Researcher: An aspartate just past a short glycine and alanine loop marks this site on a DUF3572 domain-containing protein from Alphaproteobacteria. The binder is an antibody Fv.

Target: MNKRENAETLALQALGWLLGQEELLPQFLGATGAAPGDLPTLAAEAEFLGAVLDFLLTDDSMVMGFCDAQGLRYEVPMQARLLLPGGAGPHWT

Starting Fv: VH: QVQLVQSGAEVKKPGASVKVSCKASGYTFTSYNIHWVRQAPGQGLEWMGYIFININIAKYHQNFKDRVTMTRDTSISTAYMELSRLRSDDTAVYYCARPGDPLGSFGSLQYWGQGTTVTVSS VL: DIVMSQSPSSLSASVGDRVTITCKSSQSLYFSLVNKNYLAWYQQKPGKSPKLLIYWASNRASGVPDRFSGSGSGTDFTLTISSLQPEDFATYYCQQDRSPSTFGQGTKLEIK

This is the structural model for those sequences.
Amino acid sequence: MNKRENAETLALQALGWLLGQEELLPQFLGATGAAPGDLPTLAAEAEFLGAVLDFLLTDDSMVMGFCDAQGLRYEVPMQARLLLPGGAGPHWT
Amino acid sequence: QVQLVQSGAEVKKPGASVKVSCKASGYTFTSYNIHWVRQAPGQGLEWMGYIFININIAKYHQNFKDRVTMTRDTSISTAYMELSRLRSDDTAVYYCARPGDPLGSFGSLQYWGQGTTVTVSS
Amino acid sequence: DIVMSQSPSSLSASVGDRVTITCKSSQSLYFSLVNKNYLAWYQQKPGKSPKLLIYWASNRASGVPDRFSGSGSGTDFTLTISSLQPEDFATYYCQQDRSPSTFGQGTKLEIK
Repeated sequence: MNKRENAETLALQALGWLLGQEELLPQFLGATGAAPGDLPTLAAEAEFLGAVLDFLLTDDSMVMGFCDAQGLRYEVPMQARLLLPGGAGPHWT
Repeated sequence: QVQLVQSGAEVKKPGASVKVSCKASGYTFTSYNIHWVRQAPGQGLEWMGYIFININIAKYHQNFKDRVTMTRDTSISTAYMELSRLRSDDTAVYYCARPGDPLGSFGSLQYWGQGTTVTVSS
Repeated sequence: DIVMSQSPSSLSASVGDRVTITCKSSQSLYFSLVNKNYLAWYQQKPGKSPKLLIYWASNRASGVPDRFSGSGSGTDFTLTISSLQPEDFATYYCQQDRSPSTFGQGTKLEIK
């Protein structure tokens, strides 16, 4: 089932995983330009959750690391991305 | 050479709106956020908010939340700040600014526009 | 909002002097997950846009002379100019760069 709500939940899990990744978290904050204090309110924005998955999907080792930690198949983050705003467009950023 | 070029000075009456533009060049516009900061005559800097250019989400300081709108047009690499229901104490220089490379921090604003003077008088 | 208090409000000094400006925040600016203090310093001359000097409390921005240094952690921060030059007479602002961002009220550095 590919409901939008499940995709948002997956993106939140990816954000939580990134918050524990010492080397990746600064890169994520740099790539998005998000203020750390905004993360709780940004996590409620489906567009920002899409950006979280876009960051993850730039590197296969990040995808595998997240999926291995969560017990997920490796295609799951891409499937979730397609259900969030901007996911169907080839040049959304 | 990163450059932010803002629209020209504006004179407005109380109750009106103003829309300031900020045209970016020298970098990939959608890769960086744009912040807006203002400065009243003889006063300090006041942060107004920022916009995520890539995803078109803005976050505003509470003092401006009800009156400010930040937008962008990626086809012309331009960010906008619109302030409505202007008051005399909105008289200020308004700046757009961008974070620096390779900075990951929110407010390390390396590149600044030249400023746009907005004067609100009756 | 995180309140930023700068001290002093103004300062007179001579070329060659060592100058310190302090900034206190009402809440810690330390973000432990990335081991950074979200504090920046800016210089502004009359009629000009601000210029970033320091980010993450102690990192000099590109092109900023070595005489500028930042220090501090948590809630207490200091900008130091080790040997004041004629071009350093300006107003200096600290900024917390967590959200919502706020600036200190400024410190005007004048020639004695």

How do they meet?

Modeller: Nothing is measured in a lab: the structures are computed, and each verdict is a model's assessment of the interface. HC and LC mark the binder's heavy and light chains, numbered sequentially. The aspartate, target Asp38, hydrogen bonds with HC Tyr50 and LC Ser99. CDR-H2 lies against target Leu42 and Phe48, and CDR-L1 against target Leu25 and Pro36. Each mutant is compared with the parent, the best design so far.

Researcher: What happens with HC S31N plus HC Y50F?

Modeller: The mutant ranks far lower, with no reliable placement on the target. HC Ser31 in CDR-H1 only grazes target Ala31, whereas HC Tyr50 in CDR-H2 hydrogen bonds to target Asp38 and the Ala35 backbone. Losing its hydroxyl is a plausible cause, though the mutations are not separated.

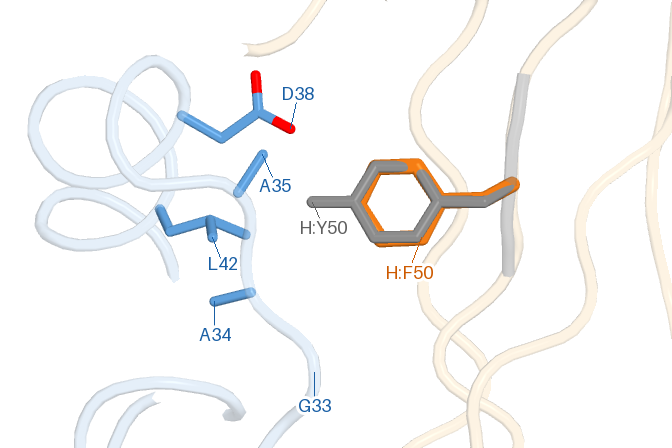
HC Y50F on the parent's pose near target Ala35 and Asp38, with the old side chain gray, the new one orange and target residues blue. The close-ups each come from a single predicted structure, whose polar contacts are dashed; the text follows the consensus of the predictions, so the two can differ.

Researcher: And LC L33W, in CDR-L1?

Modeller: The calculation strongly disfavors it. The leucine rests against target Leu19 and Leu25. Tryptophan may be too bulky for that helical surface, but its modelled position is uncertain.

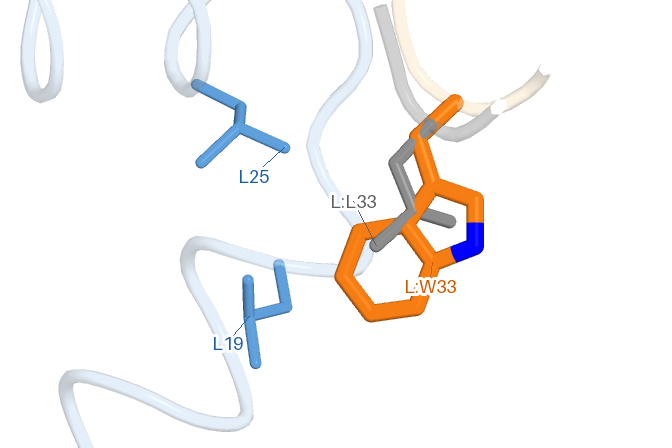
LC L33W on the parent's pose, beside target Leu19 and Leu25.

Researcher: How about HC I57K with HC F106L?

Modeller: That pair ranks much lower and yields no dependable complex. In the parent, HC Ile57 in CDR-H2 lies against target Glu45 and Glu47, and HC Phe106 in CDR-H3 against target Ala35. Lysine might seem suited to glutamates, but lost packing at either position could outweigh the attraction.

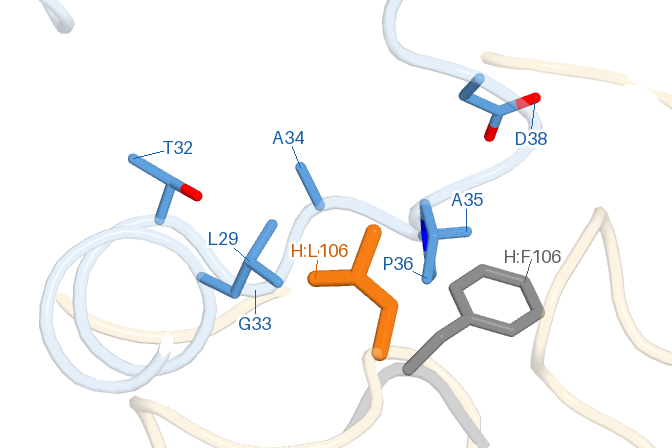
HC F106L on the parent's pose, near target Gly33, Ala34 and Ala35.

Researcher: What of HC F106V with LC S99T?

Modeller: It is heavily disfavored, and its geometry is unresolved. Valine removes the ring that meets target Ala35, while threonine adds a methyl beside the CDR-L3 hydroxyl that bonds to target Asp38. Shorter reach or crowding could be responsible.

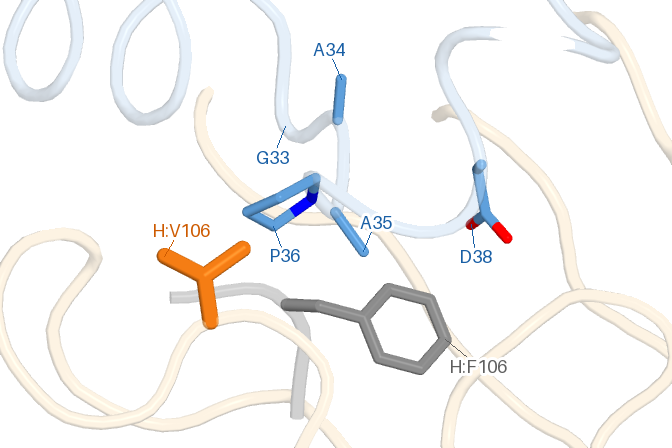
HC F106V near target Ala35, Pro36 and Asp38.

Researcher: And HC Y50Q together with HC I55T?

Modeller: This ranks far below the parent, without a trustworthy pose. Glutamine may not reproduce the tyrosine's hydrogen bonds to target Ala35 and Asp38. Threonine offers less nonpolar surface where HC Ile55, also in CDR-H2, meets target Glu47, Phe48 and Ala51. Either could matter.

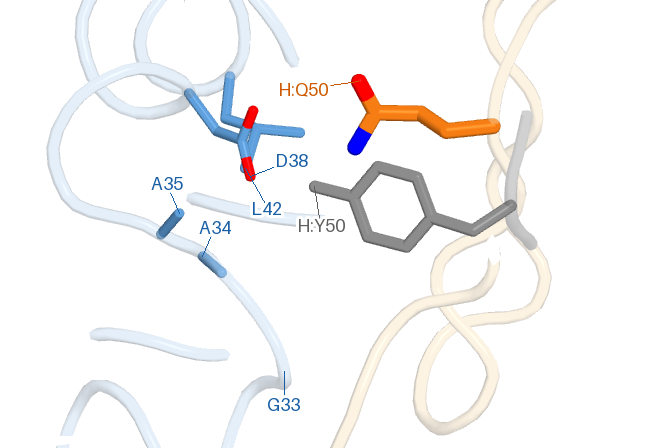
HC Y50Q near target Ala35, Asp38 and Leu42.

Researcher: What does HC N33L do in CDR-H1?

Modeller: The ranking drops sharply. The asparagine hydrogen bonds to the backbone of target Thr32 and Gly33. Leucine is similar in size but lacks the amide, which probably explains why no convincing complex emerges.

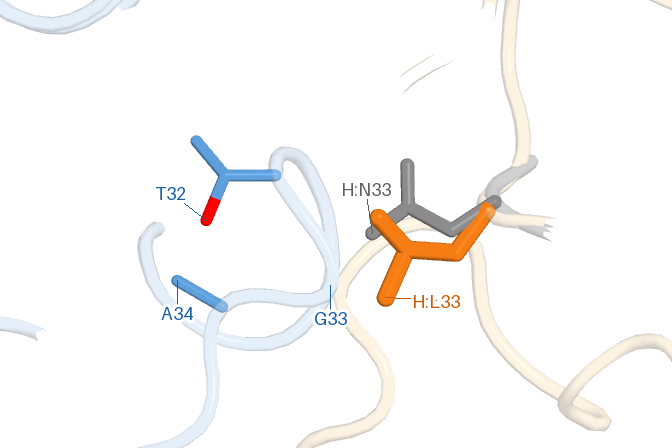
HC N33L on the parent's pose, beside target Thr32, Gly33 and Ala34.

Researcher: And HC I57H alone?

Modeller: It is strongly disfavored by the calculation. A flat, polar ring may fit poorly where isoleucine lies along target Glu45 and Glu47, though the prediction is too uncertain to show new contacts.

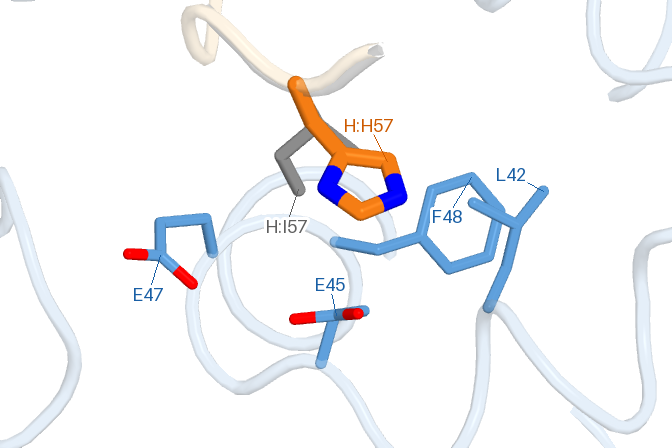
HC I57H on the parent's pose, near target Glu45 and Glu47.

Researcher: How does HC F52R fare, in CDR-H2?

Modeller: It ranks far lower, with no settled placement. The phenylalanine sits among target Ala34, Leu42 and Phe48, and burying a charge in that nonpolar patch is likely to be costly.

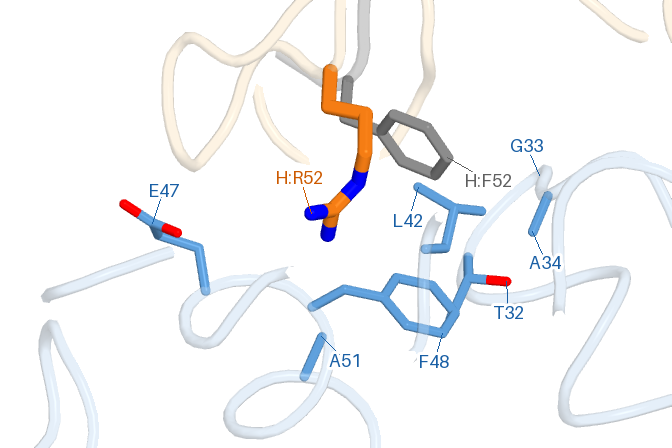
HC F52R on the parent's pose, near target Ala34, Leu42 and Phe48.

Researcher: What about LC V34I, in CDR-L1?

Modeller: The calculation disfavors it by a wide margin. The valine touches target Leu25 and Pro26. One extra carbon might crowd that helix, but without a reliable mutant structure the contacts do not explain so large an effect.

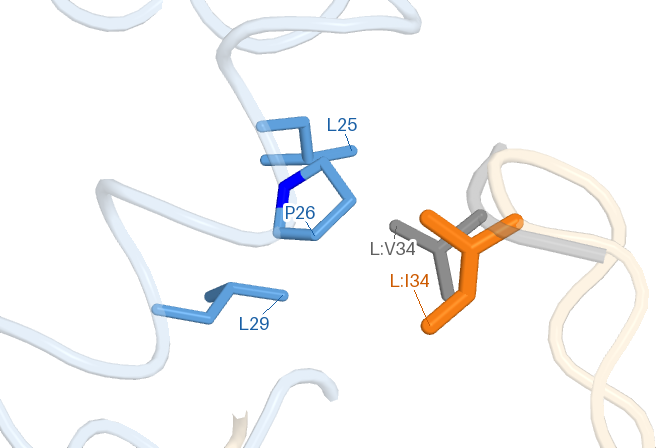
LC V34I beside target Leu25, Pro26 and Leu29.

Researcher: And LC P100G, in CDR-L3?

Modeller: It ranks far higher and becomes the parent. The proline makes no consistent contact, whereas the glycine backbone hydrogen bonds to target Asp38. Glycine has the backbone NH that proline lacks, and its flexibility probably helps aim that group at the carboxylate. Nearby, LC Ser99 loses its bond to target Asp38, and HC Lys59 shifts its packing from target Leu42 to Asp38.

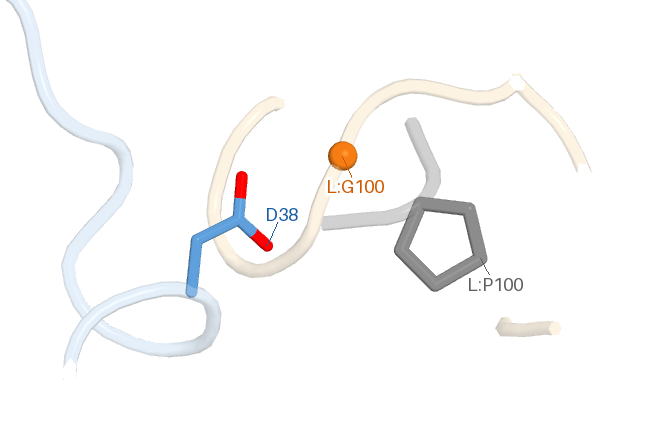
LC P100G beside target Asp38.

Researcher: What does HC N56R change in CDR-H2?

Modeller: The ranking is about level, so the parent stays. Neither side chain engages the target steadily, even with target Glu47 nearby.

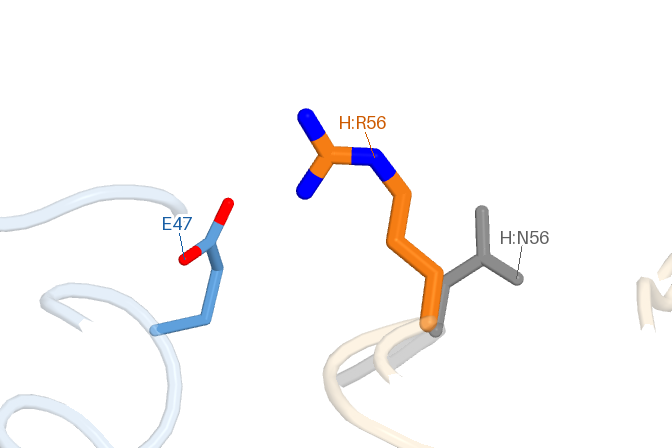
HC N56R near target Glu47.

Researcher: And LC R98F, in CDR-L3?

Modeller: This one is strongly favored and is carried forward with LC P100G. The main-chain hydrogen bond with target Gly37 persists, and the new ring lies against target Pro36 and Gly37. Proline and glycine offer surfaces that suit an aromatic face, which seemingly outweighs HC Phe52 losing touch with target Thr32.

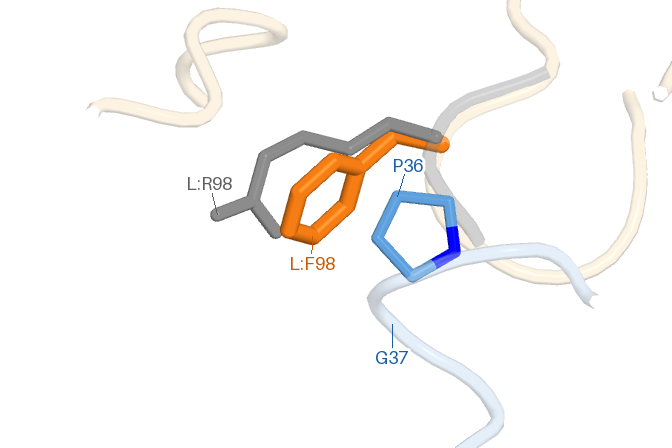
LC R98F beside target Pro36 and Gly37.

Researcher: How do HC F106I and LC L33H do together?

Modeller: They roughly tie with the parent and are not kept. HC Phe106 now only brushes target Gly33 and Ala34, while isoleucine meets target Gly30. LC His33 preserves the leucine's contacts with target Leu19 and Leu25, and LC Phe31 also reaches that Leu25. Size may matter more than polarity at LC position 33, although the tryptophan mutant has a different parent.

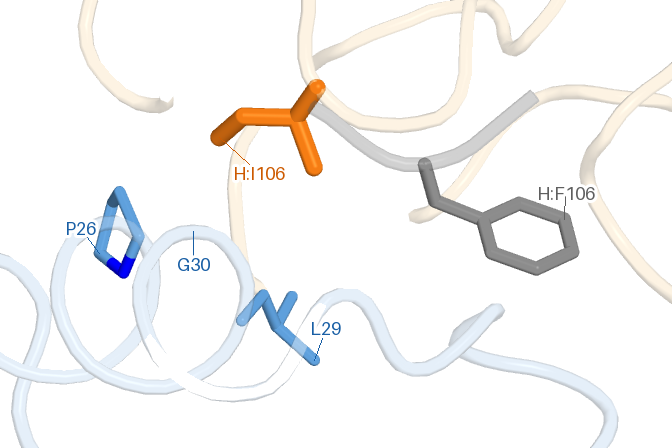
HC F106I near target Leu29 and Gly30, with the parent laid onto the mutant's pose.

Researcher: What about HC S105R, in CDR-H3?

Modeller: The calculation is essentially indifferent, and serine stays. Neither residue holds a lasting contact with the target, so the added charge appears to have no partner.

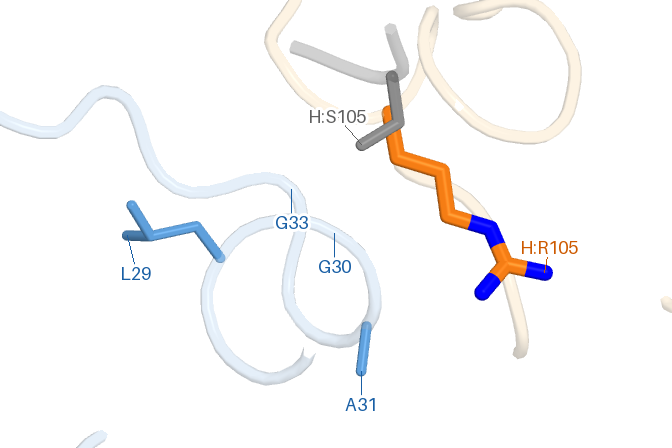
HC S105R near target Leu29, Gly30 and Ala31.

Researcher: And HC N33H with LC S99Q?

Modeller: The mutant ranks lower. HC His33 keeps the hydrogen bond to the target Thr32 backbone but merely rests against Gly33. HC Tyr50 loses its bonds to target Ala35 and Asp38, and HC Phe52 leaves target Ala34. LC Gln99 touches target Gly37 just as serine does, so I suspect the larger histidine, though neither mutation is isolated.

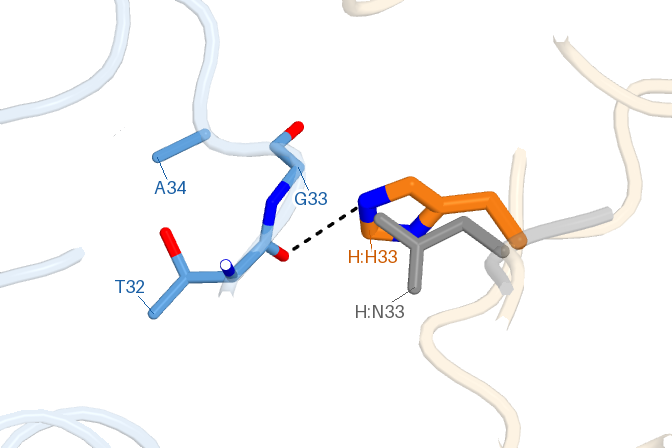
HC N33H beside target Thr32, Gly33 and Ala34.

Researcher: How does HC I57L compare?

Modeller: It ranks about the same and is not adopted. Leucine retains the packing against target Glu45 and Glu47, and HC Phe52 regains target Thr32. Alongside the lysine and histidine mutants, this suggests a preference for aliphatic side chains despite the acidic neighbors.

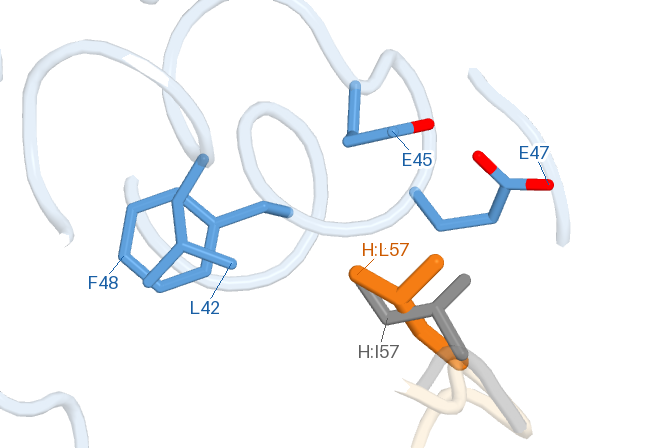
HC I57L near target Glu45 and Glu47.

Researcher: What happens with HC F106Y plus LC D97H?

Modeller: The pair is favored by the calculation and joins the parent. Where phenylalanine skims target Gly33 and Ala34, HC Tyr106 settles against target Leu29 and Gly30. In CDR-L3, LC Asp97 hardly reaches target Ala35 and Pro36, but histidine contacts Ala35 and hydrogen bonds to the target Gly33 backbone. HC Phe52 trades target Phe48 for Thr32, and LC Ser99 leaves target Gly37. Fuller coverage of the helix end and loop may explain the gain, but neither mutation can take sole credit.

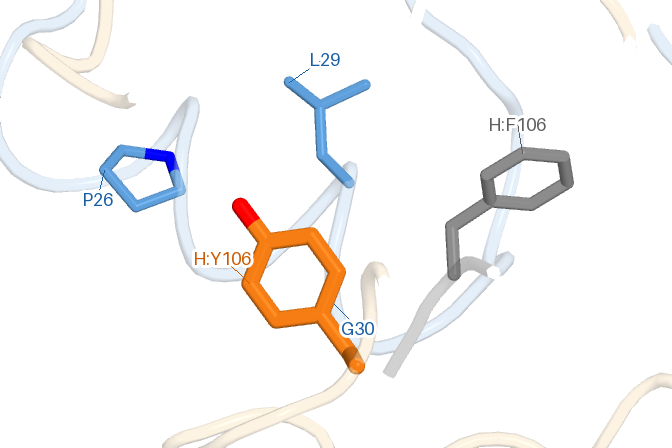
HC F106Y near target Leu29 and Gly30, with the parent laid onto the mutant's pose.

Researcher: And HC Y50R?

Modeller: It ranks lower, so tyrosine stays. Arginine forms a salt bridge with target Asp38 in place of the tyrosine's hydrogen bonds to Asp38 and the Ala35 backbone. HC Lys59 leaves target Asp38 and pairs with Glu45, while LC Ser99 regains target Gly37 and its bond to Asp38. However, LC His97 loses its bond to target Gly33, and HC Phe52 loses target Thr32. The new charge pairs apparently fail to repay the lost contacts around the loop.

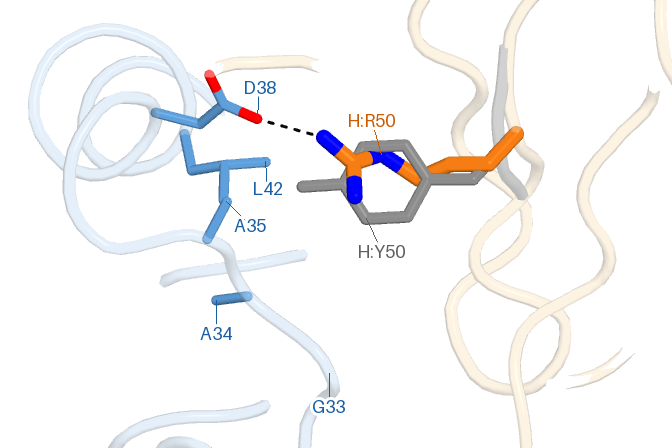
HC Y50R near target Gly33, Ala35 and Asp38.

Researcher: Which design ranks highest overall?

Modeller: The one carrying LC P100G, LC R98F, LC D97H and HC F106Y. It ranks far above the start, and its interface is predicted with confidence.

Final Fv: VH: QVQLVQSGAEVKKPGASVKVSCKASGYTFTSYNIHWVRQAPGQGLEWMGYIFININIAKYHQNFKDRVTMTRDTSISTAYMELSRLRSDDTAVYYCARPGDPLGSYGSLQYWGQGTTVTVSS VL: DIVMSQSPSSLSASVGDRVTITCKSSQSLYFSLVNKNYLAWYQQKPGKSPKLLIYWASNRASGVPDRFSGSGSGTDFTLTISSLQPEDFATYYCQQHFSGSTFGQGTKLEIK

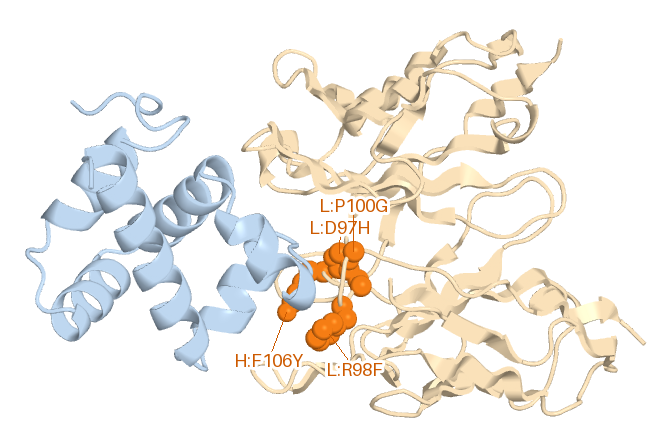
The whole final complex, with the target pale blue, the binder pale orange and side chains that differ from the start as orange spheres.

Researcher: So what does this target want from a binder?

Modeller: The predictions favor well-placed hydrogen bonds along the target stretch from Thr32 to Asp38. HC Asn33 and LC His97 address its backbone, HC Tyr50 links that backbone and the aspartate, and LC Gly100 offers the aspartate its own main chain.

Around that core they favor fitted packing. Aromatic rings suit LC position 98 over target Pro36 and Gly37, and HC position 52 by target Ala34 and Leu42. HC Tyr106, favored in company with LC His97, covers target Leu29 and Gly30. Aliphatic side chains at HC positions 55 and 57 suit the surface around target Glu47, and modestly sized ones at LC positions 33 and 34 suit target Leu25.

They argue against proline at LC position 100, extra bulk such as LC Trp33 or LC Ile34, arginine at HC position 52, and replacing HC Asn33 or HC Tyr50. Adding positive charge simply because acidic residues are near brings no predicted gain in any of these mutants.